Minibinder variants against the THUMP domain of methyltransferase K/L

The target is the THUMP domain of ribosomal RNA large subunit methyltransferase K/L from Methylococcus capsulatus.

Target sequence: TAYRVCLWSRLANRILMSLDRFAAATPEALYDGVQRTDWGRHFGPGATLAVDFSSRRSAITHTLFGAQKVKDAIADQFLEHCGRRPSVRLERPDIRINVHLDADQAVIGLDL

Starting binder: GEDYDLYLGTQELEDDDGNPLYLSEVFFYPKGETDLPFMFVQLYHYEPLSRKEIYRRAIALLESKNFQGENNLVKEKMIEAIKEEIAQ

Predicted starting complex, target first:
Amino acid sequence: TAYRVCLWSRLANRILMSLDRFAAATPEALYDGVQRTDWGRHFGPGATLAVDFSSRRSAITHTLFGAQKVKDAIADQFLEHCGRRPSVRLERPDIRINVHLDADQAVIGLDL
Amino acid sequence: GEDYDLYLGTQELEDDDGNPLYLSEVFFYPKGETDLPFMFVQLYHYEPLSRKEIYRRAIALLESKNFQGENNLVKEKMIEAIKEEIAQ
Repeated sequence: TAYRVCLWSRLANRILMSLDRFAAATPEALYDGVQRTDWGRHFGPGATLAVDFSSRRSAITHTLFGAQKVKDAIADQFLEHCGRRPSVRLERPDIRINVHLDADQAVIGLDL
Repeated sequence: GEDYDLYLGTQELEDDDGNPLYLSEVFFYPKGETDLPFMFVQLYHYEPLSRKEIYRRAIALLESKNFQGENNLVKEKMIEAIKEEIAQ
């Protein structure tokens, strides 16, 4: 078990569902692009979530800022649509969201 | 299947120790879409695998996961689509 965890820590088999691809040259464009997805179709406001954000060749280089923008966009949508915000949980979240930014192009999806 | 076009791609990579390995991806594109796949399955493997063997492992991975909410119907449709590819 410990050997398998170490061996697979960076090379894990994954099932990824792509939701959207959009231009995100600025934090505001990232926020707006994330808002394009109807998050209520995928989970309810009672679910816990985590955001994995990575970037390459982008002005949005700090993963904490990028992840926070994505979290804000999702939470604001739930607040606007149903008056509640989902909770963030870094370990064992109900929903894991993946965002990869290559230059100005973001791809957002769910890691199932 | 009726909902998706499937594509399989395999590329050679190196693991953290410098050993060669393969990454195989099964892409599920909605009918008529060629730019953004709806879903994809990523499989790492050290030995060369045939197309059918990769598809079988993709099914096994899908079956091993508990999808949340309405996504279980999506899982069933993905498995059906792969089975159709194997049967060809």

All structures and binding outcomes here are computed predictions, with no measurements behind them.

The first design makes the mutation F40E in the starting binder and is predicted to bind better. In the binder's third strand, Phe40 rests against target Leu16 and shares a backbone hydrogen bond with it. Glu40 keeps only the bond, so the ring appears dispensable. This design becomes the template, the best so far, on which new mutations are built and judged.

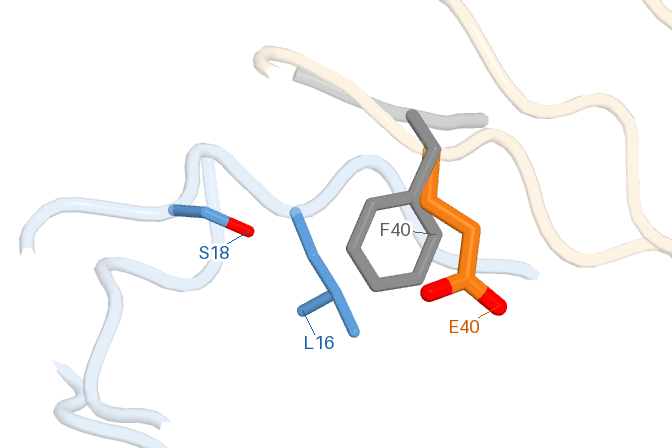
F40E beside target Leu16 and Ser18, with the old side chain gray, the new one orange and target residues blue. In every panel, a dashed line is a polar contact in that particular model; the description keeps to bonds found in a majority of the models.

F38D+Y44K ranks far lower than the template. On the same strand, Phe38 touches target Met17 and Tyr44 lies against target Leu11 and Ala12. With charges at both positions, the binder cannot be placed reliably. Losing nonpolar contact is a plausible cause, but neither mutation can be blamed separately.

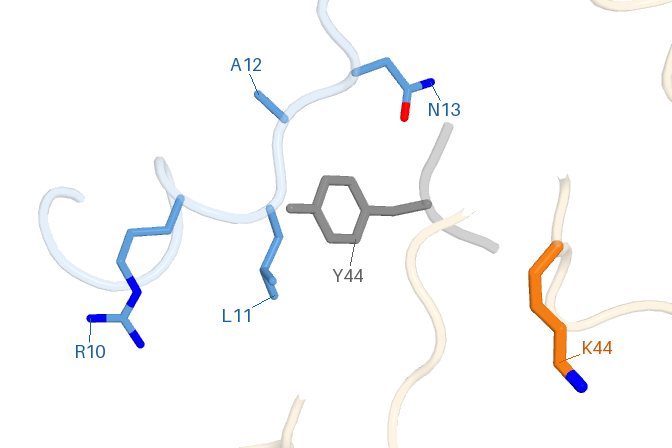
Y44K laid onto the earlier design's pose, with target Arg10, Leu11, Ala12 and Asn13.

The calculation strongly disfavors V41R+L61E. Strand residue Val41 only grazes target Arg14 and Ile15, while Leu61, in the binder's first helix, meets target Asn13 and Ile15. No dependable binding arrangement emerges for the variant. The new charges may disturb the interface, the binder's own fold, or both.

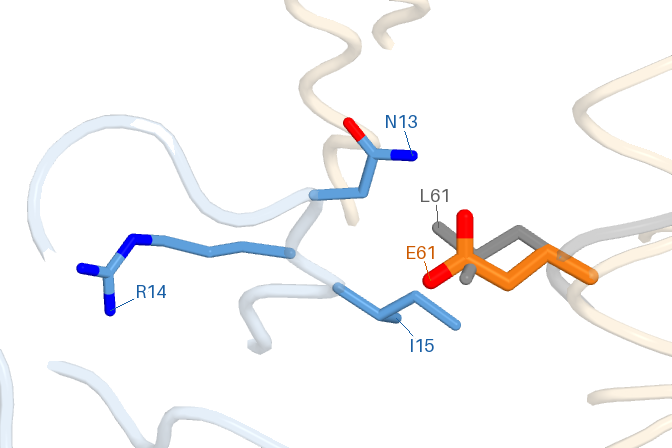
L61E superimposed on the earlier design's pose, with target Asn13, Arg14 and Ile15.

F38Y+Y44W has a positive predicted effect and becomes the template. Tyr38 keeps a backbone bond to target Ser18 and leans on that residue instead of Met17. Trp44 retains the contacts with target Leu11, Ala12 and Asn13 and adds a hydrogen bond to the Ala12 backbone. Elsewhere, binder Glu70 engages target Arg41, and a salt bridge from binder Asp17 to target Arg4 replaces one from binder Asp16 to target Arg10. Tryptophan's broad ring may suit this nonpolar patch, though the gain belongs to the pair.

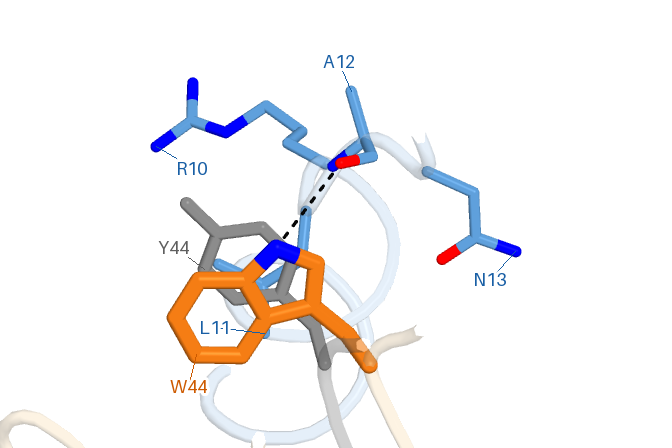
Y44W among target Arg10, Leu11, Ala12 and Asn13.

K65V is expected to hurt. Lys65, in a binder loop, lies against target Ile15. Valine keeps that contact and also reaches target Leu112, while binder Asp17 loses its salt bridge. The added nonpolar contact apparently cannot replace lysine's length or charge.

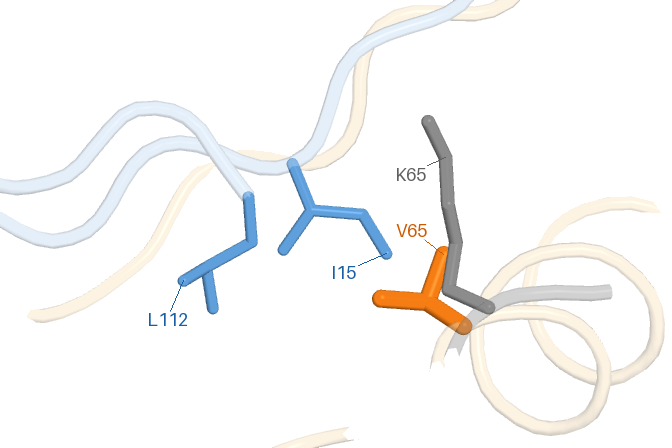
K65V with target Ile15 and Leu112.

With E40Q, the design is predicted to bind worse. Glutamine preserves the backbone bond to target Leu16 and also nestles against it, but binder Glu70 loses target Arg41, and binder Asn71 loses a hydrogen bond to target His42. Because glutamine resembles an uncharged glutamate, the comparison suggests that negative charge matters here.

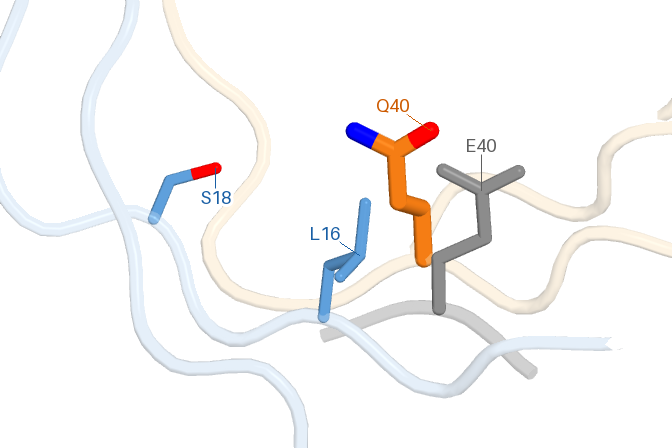
E40Q next to target Leu16 and Ser18.

D17E ranks about level with the template, which is retained. Loop residue Asp17 forms a salt bridge with target Arg4, whereas the longer glutamate finds no lasting partner. Binder Trp44 meanwhile gains contact with target Arg10. Either the bridge contributes little or the changes offset each other.

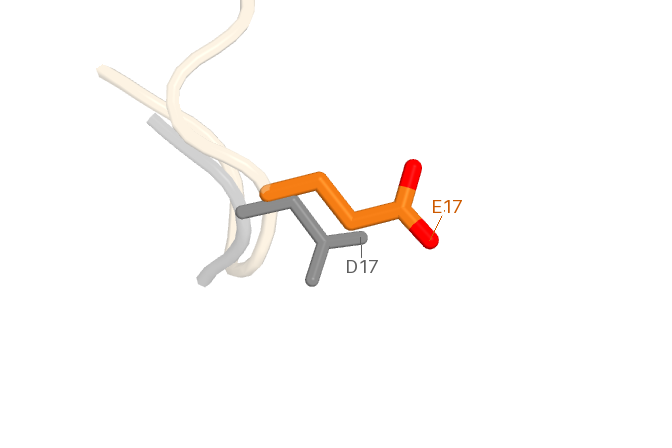
D17E with the old binder laid onto the new pose and no target residue near enough to draw.

For K65W, the predicted effect is strongly negative. Tryptophan keeps the contact with target Ile15, reaches Leu112 and hydrogen bonds to its backbone. However, binder Leu43 parts from target Asn13, and the Asp17 bridge disappears. The bulky ring may gain local contact at the expense of the wider fit.

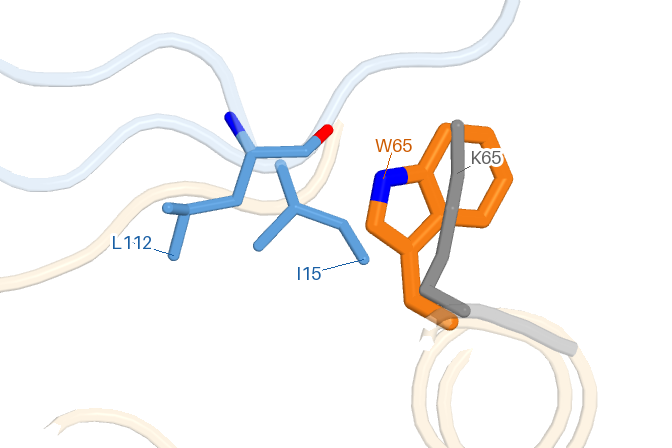
K65W beside target Ile15 and Leu112.

Y38T+M39W is predicted to bind far worse. Thr38 keeps the backbone bond to target Ser18 but loses tyrosine's packing there. Its strand neighbor Met39 touches target Met17, and Trp39 extends this to Ile15 and Leu112. Binder Glu70 and Asn71 lose hydrogen bonds to target Arg41 and His42. Crowding by tryptophan is possible, but the two mutations cannot be separated.

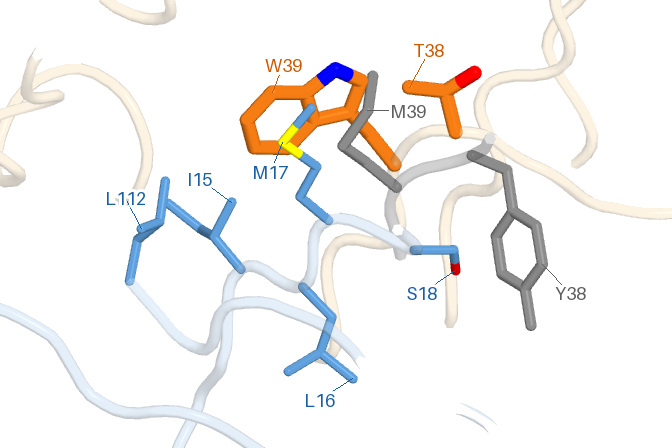
Y38T+M39W with target Ile15, Leu16, Met17, Ser18 and Leu112.

W44Q ranks lower. Glutamine reproduces tryptophan's contacts with target Leu11, Ala12 and Asn13, including the hydrogen bonds, although the binder's Asp17 bridge is lost. With the local partners unchanged, tryptophan's advantage probably lies in its larger nonpolar surface.

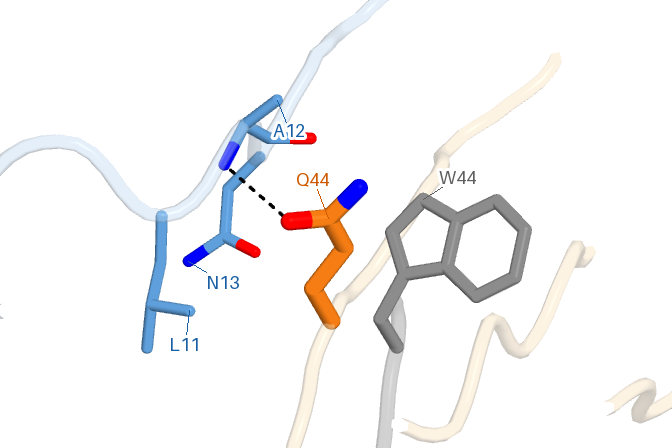
W44Q near target Leu11, Ala12 and Asn13.

E40Y is disfavored by the calculation. Tyrosine keeps the backbone bond and settles against target Leu16, while binder Glu70 lets go of target Arg41. Glutamate has now outranked phenylalanine, glutamine and tyrosine, all neutral. Attraction to this arginine-rich part of the target could be the reason, although Glu40 shows no direct salt bridge.

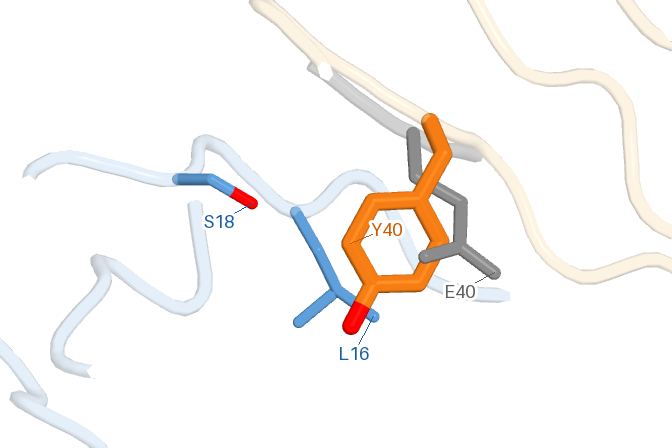
E40Y alongside target Leu16 and Ser18.

K65E is expected to hurt greatly. Glutamate still touches target Ile15, but binder Asp17 and Glu70 lose their partners, target Arg4 and Arg41. The local contact does not explain so large a drop; reversing the charge may be responsible.

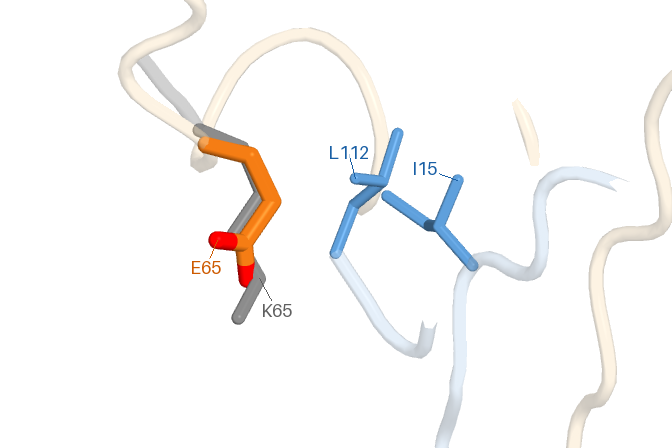
K65E with target Ile15 and Leu112, the old binder laid onto the new pose.

The L61N design is predicted to bind worse. Leucine spans target Asn13, Arg14 and Ile15, whereas asparagine reaches only Ile15. A smaller, polar side chain probably covers this stretch less well and is costlier to remove from water.

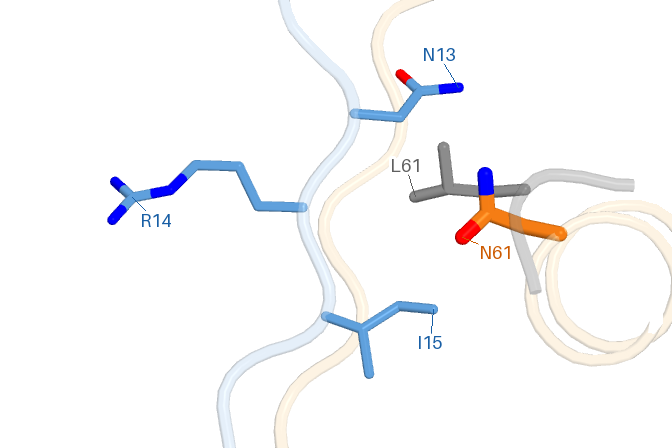
L61N with target Asn13, Arg14 and Ile15.

L61F has a negative predicted effect. Phenylalanine meets the same target residues as leucine, so the contacts offer no clear explanation. Taken with the asparagine result, this suggests that leucine's shape matters as well as its hydrophobicity.

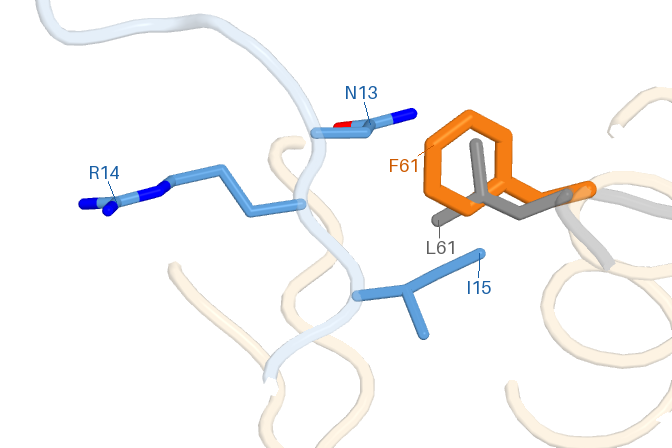
L61F beside target Asn13, Arg14 and Ile15.

The calculation disfavors F67Q. From a binder loop, Phe67 sits against target Ile15 and Leu112, while glutamine makes no persistent contact with the target. Binder Leu21 also parts from target Leu11. The ring likely supplies nonpolar cover that an amide cannot.

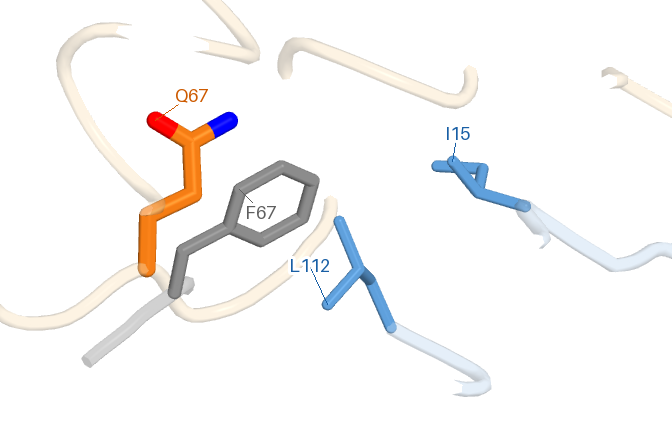
F67Q near target Ile15 and Leu112.

Y38L ranks higher and becomes the template. Tyr38 rests on target Ser18 and bonds to its backbone, whereas leucine only brushes Leu16, Met17 and Ser18. Binder Met39 gains contact with target Ile15, and binder Asn71 with target Leu112, so the smaller side chain may let other residues settle closer. The Asp17 bridge is lost here too, which suggests it is dispensable.

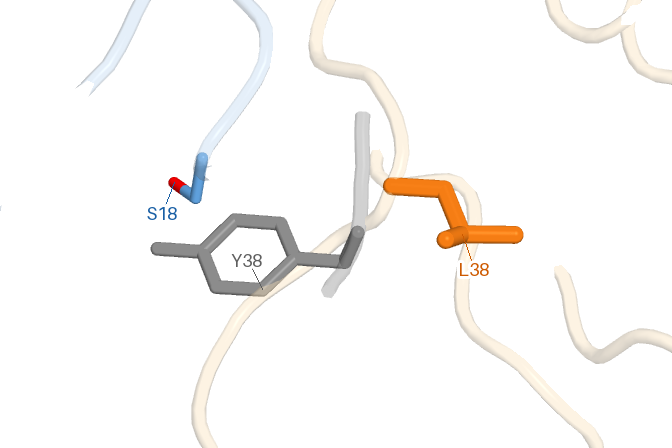
Y38L with target Ser18.

E70L+N71D is predicted to bind worse. In the binder's second helix, Glu70 holds target Arg41 through a salt bridge and a backbone hydrogen bond, but leucine hardly reaches it. Asp71 keeps asparagine's contacts with target Met17 and His42, yet loses Leu112 and the bond to the His42 backbone. Unlike asparagine, aspartate has no side-chain hydrogen bond donor. The thinner polar network probably explains the drop, though either mutation could be responsible.

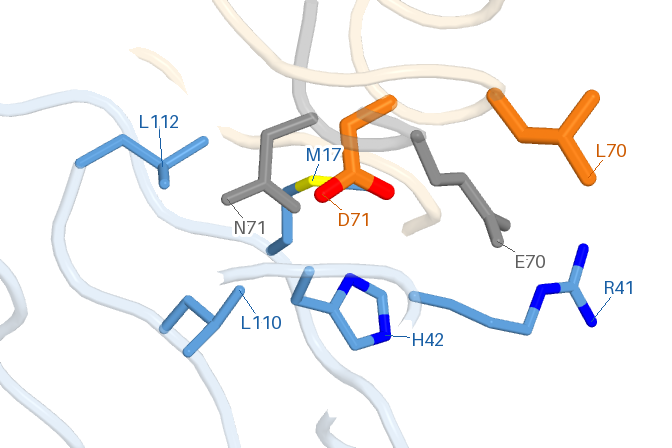
E70L+N71D among target Met17, Arg41, His42, Leu110 and Leu112.

The best design overall carries F38L+F40E+Y44W relative to the starting binder and is predicted to bind far better than it.

Final sequence: GEDYDLYLGTQELEDDDGNPLYLSEVFFYPKGETDLPLMEVQLWHYEPLSRKEIYRRAIALLESKNFQGENNLVKEKMIEAIKEEIAQ

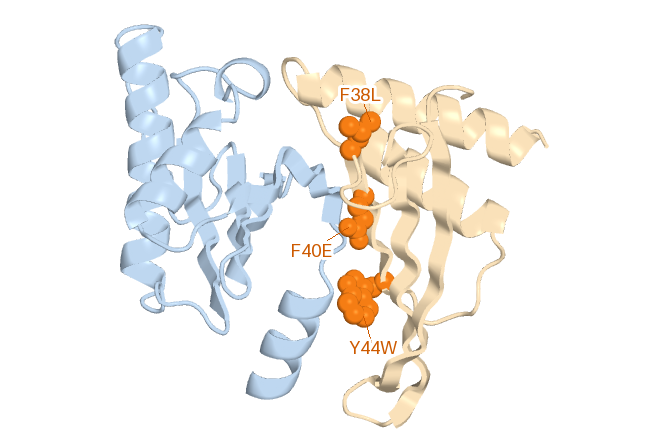
The whole final complex, with the target pale blue, the binder pale orange and side chains that differ from the start as orange spheres.

The predictions favor a binder that pairs backbone to backbone with the target's strand, through binder Pro37, Glu40 and Gln42 opposite target Ser18, Leu16 and Arg14. Along this binder segment they prefer leucine over tyrosine at 38, a negative charge at 40, and tryptophan at 44 against target Leu11 and Ala12.

Around target Ile15, Met17 and Leu112, the favored binder keeps a nonpolar cluster of Met39, Leu61, Leu62 and Phe67, together with the long, positively charged Lys65. Polar links complete the modelled interface: binder Glu70 to target Arg41, binder Asn71 to target His42, and binder Asp35, which is not varied here, to target Arg21.

The calculations disfavor polar replacements at binder positions 44, 61 and 67, a ring at 61, and valine, tryptophan or glutamate at 65. They also disfavor the pairs Y38T+M39W and E70L+N71D, and pairs of charges in place of nonpolar or aromatic residues. Adding contacts does not by itself improve predicted binding; side-chain size and charge appear to need matching to each site.